# A nanobody against propanediol dehydratase, mutation by mutation

The surface this nanobody covered on propanediol dehydratase from Aeromonadaceae was largely nonpolar: loops rich in proline and leucine beside a short stretch of strand, with helices supplying charged residues. Both the structures and the outcomes here were computed, not measured.

Target sequence, possibly one domain of the protein: MKSLHEELPVVLVHLLAGCDAGLWQQVFYGIEEEGIPFLLQPTESGDVVTAAYDAAQRSPLLVGMACTRNDIVVHFKNLRPEAPLFRLSQPLQQKTDVLRSLGNNAARLVKGLPFKSL

Starting nanobody: QVQLQESGGGLVQAGGSLRLSCAASGFTFSDYQMGWYRQAPGKEREFVAAILRGGNTFYADSVKGRFTISRDNAKNTVYLQMNSLKPEDTAVYYCAALSYRGGMLNDYWGQGTQVTVSS

Predicted structure:
Amino acid sequence: MKSLHEELPVVLVHLLAGCDAGLWQQVFYGIEEEGIPFLLQPTESGDVVTAAYDAAQRSPLLVGMACTRNDIVVHFKNLRPEAPLFRLSQPLQQKTDVLRSLGNNAARLVKGLPFKSL
Amino acid sequence: QVQLQESGGGLVQAGGSLRLSCAASGFTFSDYQMGWYRQAPGKEREFVAAILRGGNTFYADSVKGRFTISRDNAKNTVYLQMNSLKPEDTAVYYCAALSYRGGMLNDYWGQGTQVTVSS
Repeated sequence: MKSLHEELPVVLVHLLAGCDAGLWQQVFYGIEEEGIPFLLQPTESGDVVTAAYDAAQRSPLLVGMACTRNDIVVHFKNLRPEAPLFRLSQPLQQKTDVLRSLGNNAARLVKGLPFKSL
Repeated sequence: QVQLQESGGGLVQAGGSLRLSCAASGFTFSDYQMGWYRQAPGKEREFVAAILRGGNTFYADSVKGRFTISRDNAKNTVYLQMNSLKPEDTAVYYCAALSYRGGMLNDYWGQGTQVTVSS
């Protein structure tokens, strides 16, 4: 039985060129601690907002993410493609709690729960 | 050894109902998201329904309102209640278990159970 990333009920996280996923580790911990599975997938997209929207379109959970070395975006299938729900920049300048809360909010979007303040 | 065993498939007339079960063993069932997928002859496997660890459910548009996924963690079993069945629902139905582990997605799949809906 083959694994089908595009049809798996996960938060799909597109990694743009040059993205070191480790810079965003607190975000990923935030998703995981809320009990939502996610999958990291490289992409050749040049635009982080478009990549997050594409990820949301491919997931049965309707939530997608994308990151570069500088930005991370959370998107949702039913939003306008150019208007993502959340964006954080400069991961090394962000407080750990803010990065963690972004991940919590991606998972909470999946679950329909209230968001934490960033 | 991980095992997912589907049951409850069969032949049913259009408009009828069927309930699929998937018994799981070899892993901590409550830690996994569970799902149902289906594959008709000559077509790609497609998503049907998922139930998250916390109980939230998601459905493909083609089955929304007709199918209900549920789980019983005490019995290590996930169910798919299929109502108002259509010939288009004819497929092999697969149970799947998903978790994030060690930086990788782990997925386990059952062998499938045939559902045939006659008109």

Numbering is sequential along each chain and follows no antibody scheme. In the starting model, binder Gln33, Ala50 and Leu98 gathered around target Pro9, binder Phe58 lay against target Leu61 and Val110, and binder Tyr100 met target Glu32 and Phe38. Each variant was made from, and compared with, the best design so far, called the baseline. All mutations were in the binder.

## CDR2 and the base of CDR3

Here's the takeaway for arginine 53 to lysine with phenylalanine 58 to isoleucine: predicted binding deteriorated sharply. Arg53 had only grazed target Gly35, while Phe58 had covered target Leu61 and Val110. Losing the ring may have mattered, but the variant could not be placed reliably, so its contacts were unknown.

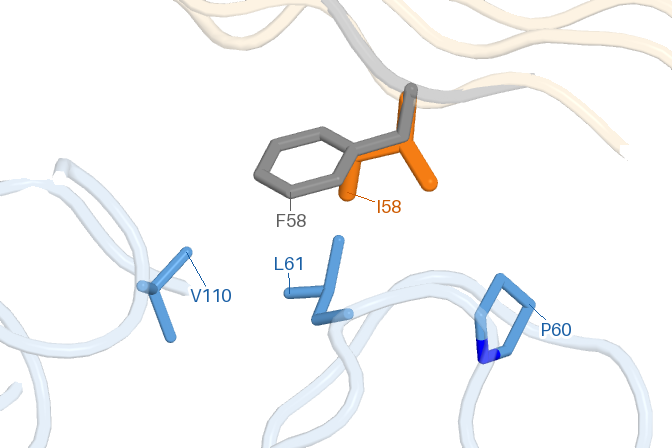
Phenylalanine 58 to isoleucine, overlaid on the baseline pose, with the old side chain gray, the new one orange and target Pro60, Leu61 and Val110 blue. Dashes in these pictures mark polar contacts in a single prediction; some don't hold up in repeat predictions, and the text doesn't count them.

For arginine 53 to serine with aspartate 107 to threonine, predicted affinity was severely compromised. No dependable binding geometry emerged. Arg53 had made only marginal contact and Asp107 in CDR3 nothing steady, so the contacts did not explain the loss.

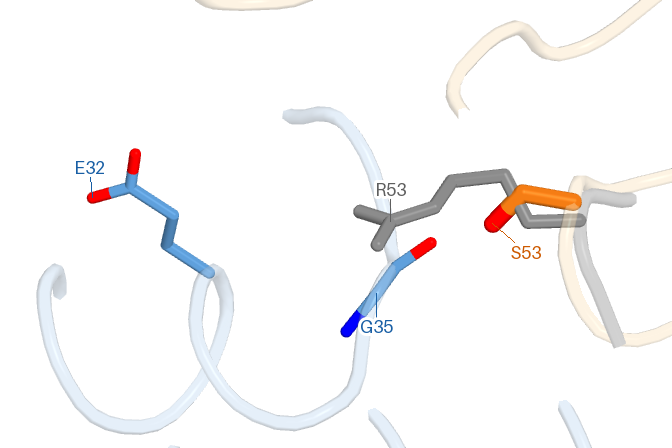
Arginine 53 to serine, overlaid on the baseline pose near target Glu32 and Gly35.

With leucine 52 to aspartate and aspartate 107 to tyrosine, the nanobody was modelled as a far looser partner. Leu52 had brushed target Ile36, Leu61 and Val110. A carboxylate there would probably shed water without finding a polar partner, though the variant's placement was too uncertain to confirm this.

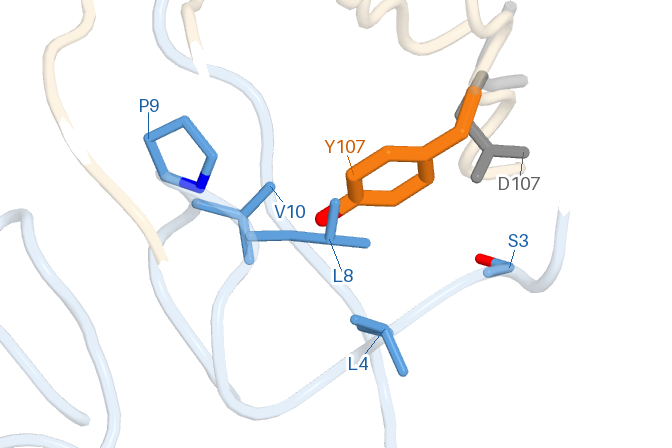
Aspartate 107 to tyrosine, overlaid on the baseline pose near target Leu4, Leu8 and Pro9.

Combining leucine 52 to valine, phenylalanine 58 to methionine and aspartate 107 to asparagine badly hurt predicted binding. The model settled on no clear arrangement. Both residues that had faced target Leu61 and Val110 stayed nonpolar, so shape may have mattered as well as greasiness.

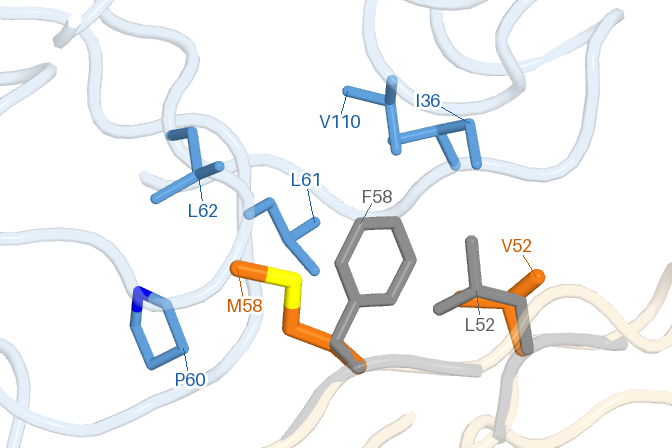
Phenylalanine 58 to methionine and leucine 52 to valine, overlaid on the baseline pose near target Ile36, Leu61 and Val110.

## CDR3 and its neighbours around the target's prolines

The takeaway for tyrosine 100 to phenylalanine with glycine 102 to serine was that predicted binding improved greatly. Phe100 kept the tyrosine's contacts with target Glu32 and Phe38 and added Pro37. Ser102 made a backbone hydrogen bond to target Glu32, where glycine had made no lasting contact. Elsewhere, binder Asp61 gained a salt bridge with target Lys77, and binder Leu105 reached target Leu39. Dropping the hydroxyl may have suited the ring to its nonpolar neighbours, but neither mutation was tested alone. Both entered the baseline.

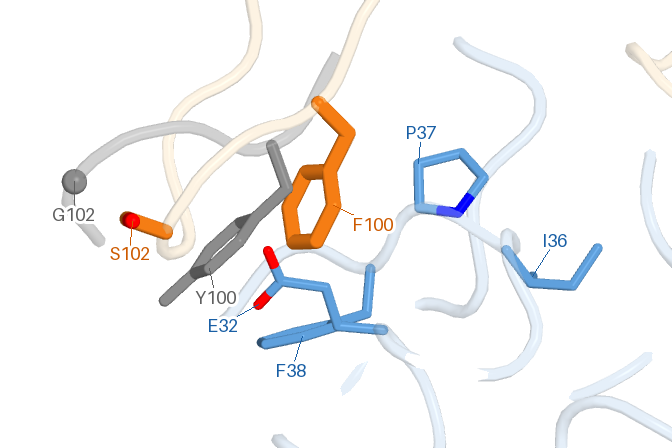
Tyrosine 100 to phenylalanine and glycine 102 to serine, with target Glu32, Pro37 and Phe38.

For leucine 98 to lysine with glycine 103 to alanine, computed affinity was heavily compromised. Leu98 had rested on target Pro9, and Gly103 had skimmed target Glu32. No trustworthy complex resulted, plausibly because a charged amine suits a proline ring poorly.

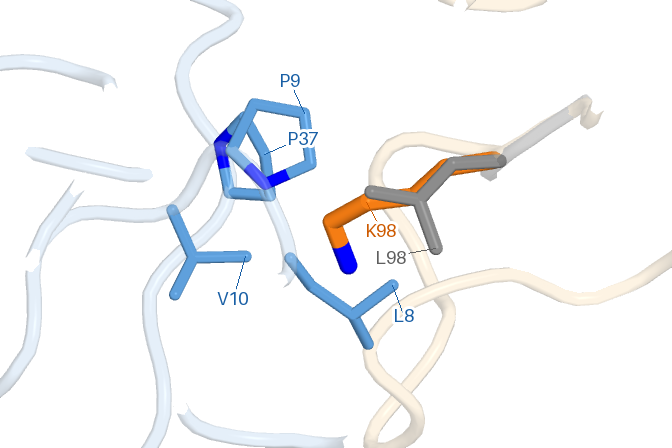
Leucine 98 to lysine, overlaid on the baseline pose near target Leu8, Pro9 and Val10.

Engineering in glutamine 33 to asparagine and phenylalanine 100 to tyrosine gave a much looser predicted partner. Gln33 had hydrogen-bonded to the backbone of target Pro9 and leaned on Pro37. The shorter asparagine might have fallen short, and the restored hydroxyl might have disturbed the ring's fit near target Pro37, but the new contacts could not be established.

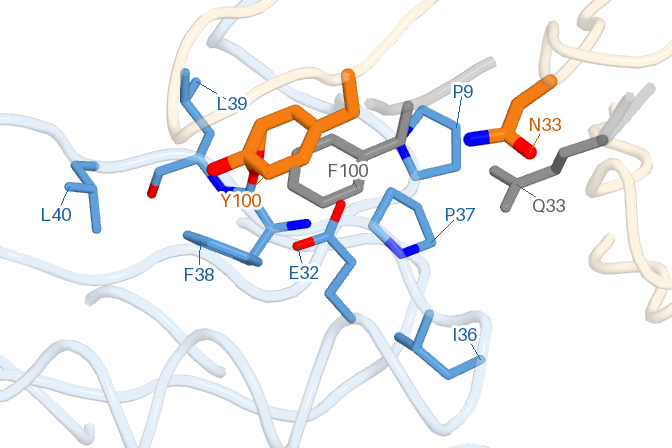
Phenylalanine 100 to tyrosine and glutamine 33 to asparagine, with target Pro9, Glu32, Pro37 and Phe38.

Together, leucine 52 to alanine, serine 102 to glycine and methionine 104 to glutamate greatly hurt modelled binding. Ser102 had provided the backbone bond to target Glu32, while Met104 had no regular partner. The variant's position was unresolved, but alanine may have left a gap beside target Ile36, Leu61 and Val110.

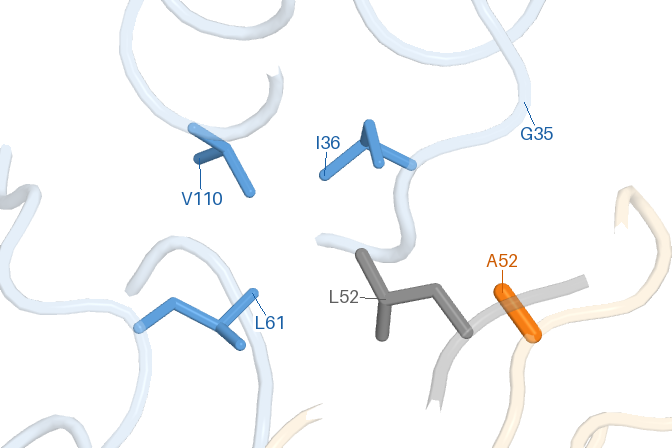
Leucine 52 to alanine, with target Ile36, Leu61 and Val110.

For alanine 50 to lysine, phenylalanine 100 to histidine and glycine 103 to tyrosine, the takeaway was a steep fall in predicted binding. Without a reliable complex, several causes remained possible. Lysine could have crowded target Pro9 where Ala50 had fitted, histidine offered target Pro37 and Phe38 a more polar ring, and tyrosine could have restricted the loop near target Glu32.

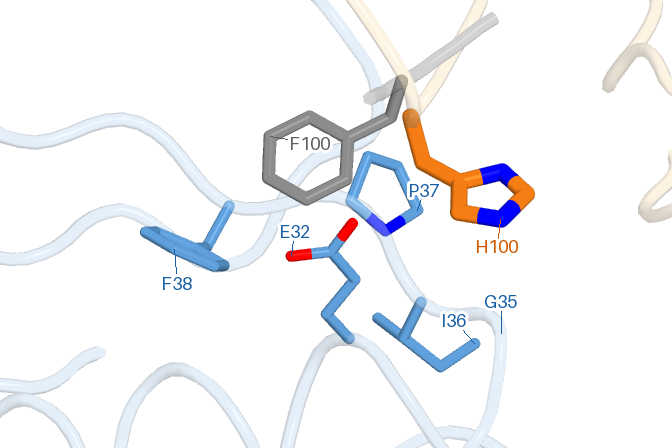
Phenylalanine 100 to histidine, overlaid on the baseline pose near target Glu32, Pro37 and Phe38.

## CDR1 and the loops beside it

For glutamine 33 to phenylalanine with asparagine 56 to glycine, expected affinity was strongly compromised. Phe33 still touched target Pro37 but lost the hydrogen bond to Pro9. Gly56 gave up both the asparagine's packing against target Lys111 and its bond to that backbone. The nanobody shifted: its Phe100 traded target Glu32 and Phe38 for Val10, and its Arg45 left target Leu4. A new backbone bond between binder Gly103 and target Leu40 apparently did not compensate.

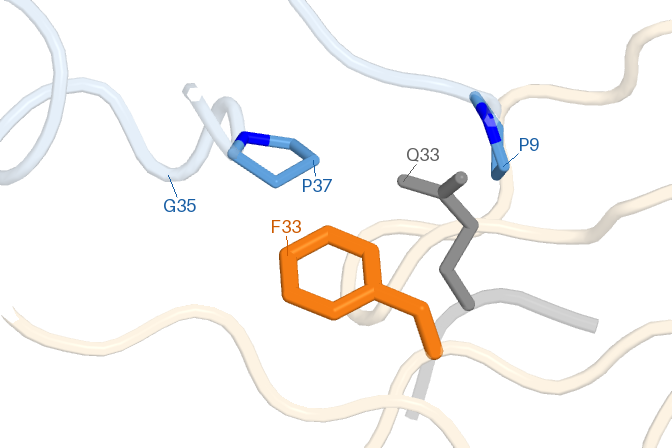
Glutamine 33 to phenylalanine, with target Pro9, Gly35 and Pro37.

With glutamine 33 to tyrosine, alanine 50 to tyrosine and glycine 103 to alanine, the target was predicted to find a far looser partner. Gln33 and Ala50 had both met target Pro9, so large rings may have overfilled that space. The model offered no credible placement to check this against.

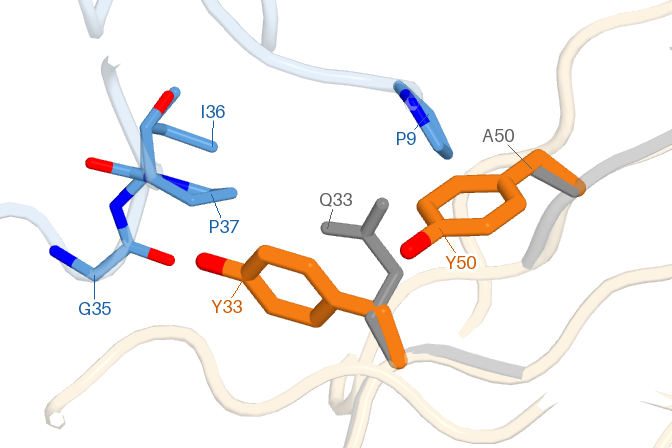
Glutamine 33 to tyrosine and alanine 50 to tyrosine, overlaid on the baseline pose near target Pro9 and Pro37.

The combination of glutamine 33 to glutamate, leucine 98 to valine and serine 102 to glycine helped predicted binding. Glu33 stayed against target Pro37 and Val98 against target Pro9, but the hydrogen bonds from positions 33 and 102 disappeared. Binder Leu52 settled onto target Leu61, while binder Trp109 left target Leu4. These contacts did not clearly explain the gain. This variant became the baseline.

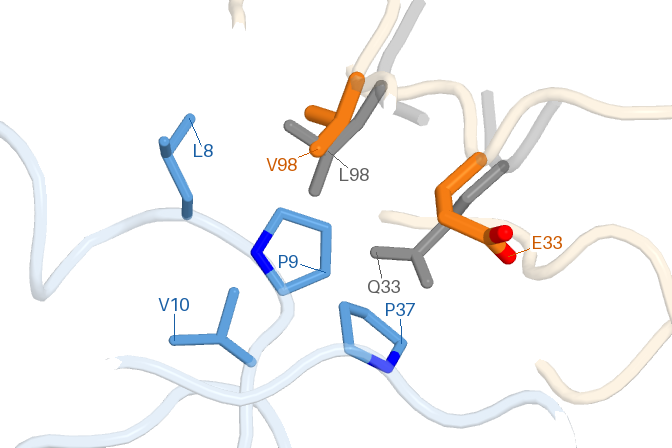
Leucine 98 to valine and glutamine 33 to glutamate, with target Leu8, Pro9 and Pro37.

Here's the takeaway for valine 98 to leucine with methionine 104 to glutamate: computed binding improved. Leu98 kept the contact with target Pro9, and Glu104 lightly touched target Leu39, where methionine had held nothing steadily. The nanobody repositioned, with its Leu52 moving from target Leu61 to Pro37 and its Phe100 reaching target Leu8. Binder Phe47 replaced binder Tyr37 in packing against target Glu7, and the salt bridge to target Lys77 was lost. The gain may have come from this overall reseating. Both mutations were carried forward.

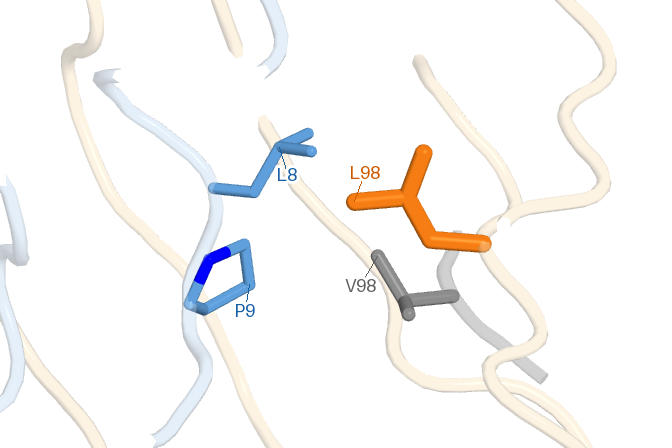
Valine 98 to leucine, with target Leu8 and Pro9.

## The CDR2 side, at target Leu61 and Val110

For phenylalanine 58 to isoleucine with glutamate 104 to alanine, predicted affinity was compromised. Ile58 retained target Pro60 and Leu61 but no longer reached Val110, while Ala104 grazed target Leu39 as glutamate had. The shorter reach at 58 seemed the likelier cause, although the lost charge could have contributed.

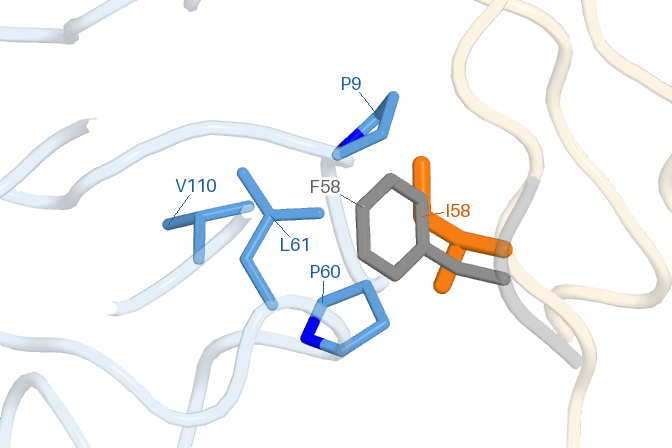
Phenylalanine 58 to isoleucine, with target Pro60, Leu61 and Val110.

Introducing asparagine 56 to phenylalanine and phenylalanine 58 to tyrosine made a looser partner in the model. Phe56 lay against target Lys111, which asparagine had only brushed in this baseline. Tyr58 held target Leu61 and Val110 but lost Pro60, perhaps because accommodating the hydroxyl displaced the ring.

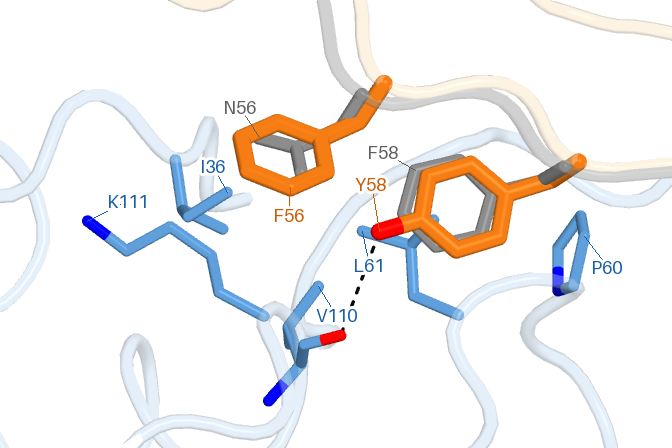
Phenylalanine 58 to tyrosine and asparagine 56 to phenylalanine, with target Pro60, Leu61, Val110 and Lys111.

Evaluated together, leucine 52 to aspartate, phenylalanine 58 to leucine and leucine 98 to phenylalanine severely hurt predicted binding. The complex was left undefined. Charge beside target Pro37, less coverage of target Pro60, Leu61 and Val110, and extra bulk at target Pro9 could each have been responsible.

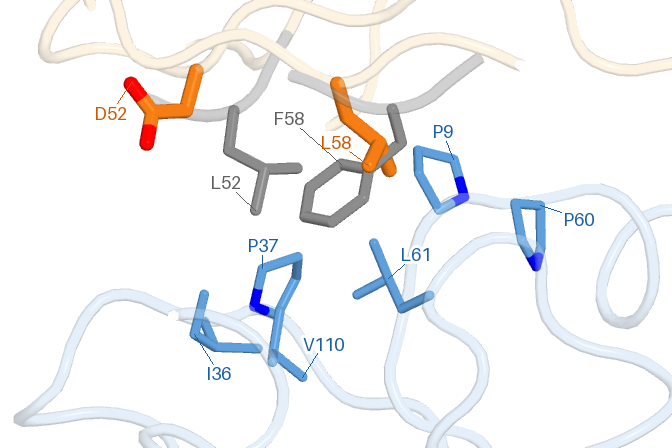
Phenylalanine 58 to leucine and leucine 52 to aspartate, with target Pro37, Pro60, Leu61 and Val110.

## CDR3 along the target's strand

The takeaway for leucine 98 to isoleucine with phenylalanine 100 to asparagine was a large deterioration in modelled binding. Ile98 kept target Pro9 and added Leu8. Phe100 had spanned target Leu8, Val10, Pro37 and Leu39, whereas Asn100 retained only Pro37 and hydrogen-bonded to the backbone of target Phe38. The pose shifted, breaking the baseline's backbone bond between binder Gly103 and target Leu40. A new polar bond was probably poor compensation for broad nonpolar contact.

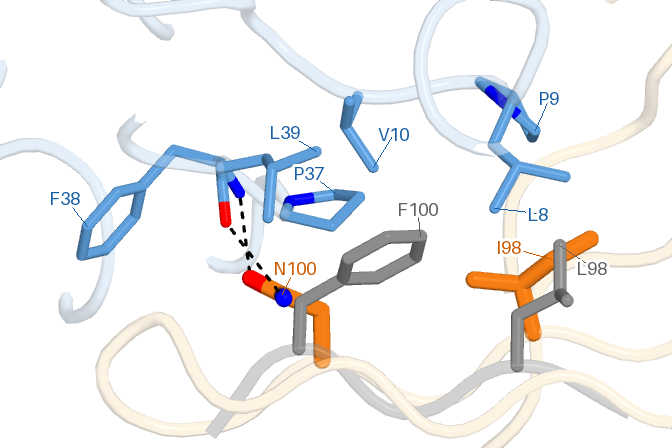
Phenylalanine 100 to asparagine and leucine 98 to isoleucine, with target Leu8, Pro9, Pro37 and Phe38.

For arginine 53 to tryptophan, phenylalanine 100 to tryptophan and aspartate 107 to isoleucine, computed affinity was greatly compromised. Trp53 lost arginine's faint contact with target Gly35, while Ile107 gained one with target Leu8. Trp100 lay against target Glu32, Pro37 and Phe38 and bonded to the Phe38 backbone, leaving Leu8, Val10 and Leu39. The larger ring may have driven the accompanying shift, which separated binder Leu52 from target Pro37 and broke binder Gly103's bond to target Leu40.

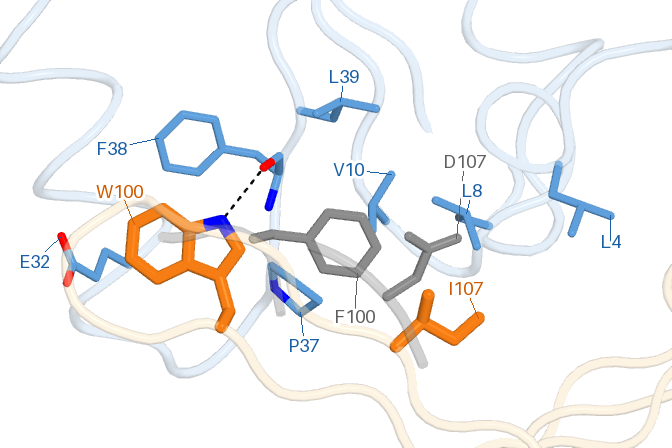
Phenylalanine 100 to tryptophan and aspartate 107 to isoleucine, with target Leu8, Glu32, Pro37 and Phe38.

## The whole interface

The best design was the variant that introduced valine 98 to leucine and methionine 104 to glutamate, and it was predicted to bind far better than the start. Positions 98 and 102 had reverted, so its net mutations were glutamine 33 to glutamate, tyrosine 100 to phenylalanine and methionine 104 to glutamate.

Final sequence: QVQLQESGGGLVQAGGSLRLSCAASGFTFSDYEMGWYRQAPGKEREFVAAILRGGNTFYADSVKGRFTISRDNAKNTVYLQMNSLKPEDTAVYYCAALSFRGGELNDYWGQGTQVTVSS

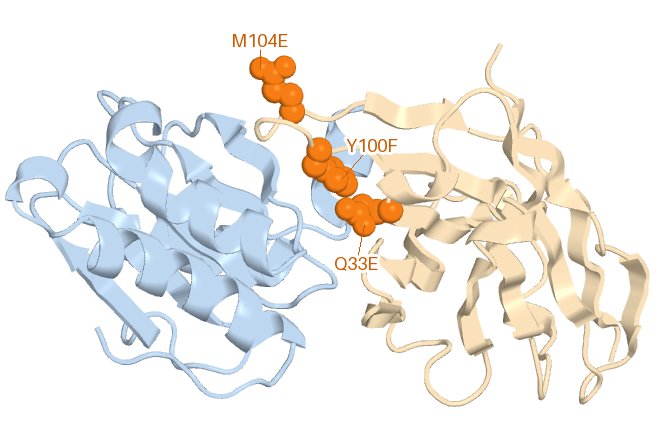
The final complex, with the target pale blue, the binder pale orange and the side chains that differ from the start as orange spheres.

Because the mutations came in groups, preferences at single positions remained inferences. The predictions favored closely fitted nonpolar side chains on the binder: Phe100 across target Leu8, Val10, Pro37 and Leu39, and Phe58 across target Pro60, Leu61 and Val110. Target Pro9 suited a small Ala50 and an aliphatic residue at 98, leucine in the best design. Target Pro37 took binder Leu52 and Glu33, the latter making a packing contact rather than a salt bridge.

The hydrogen bonds ran to the target's backbone, from binder Gly103 to target Leu40 and from binder Tyr37 to target Glu7. The nanobody framework also supplied packing, with its Tyr37 and Trp109 against target Leu4 and its Phe47 against target Glu7 and Pro60.

The predictions disfavored variants with charge at binder positions 50, 52 or 98, large rings at 33 or 50, a smaller residue at 52, or any tested replacement for Phe58, Phe100 or Gly103. Variants that changed Arg53, Asn56 or Asp107 also fared worse, so sparse contact did not make a position safe to mutate. Above all, the predictions favored keeping the target's prolines and leucines snugly covered over trading that fit for an extra hydrogen bond.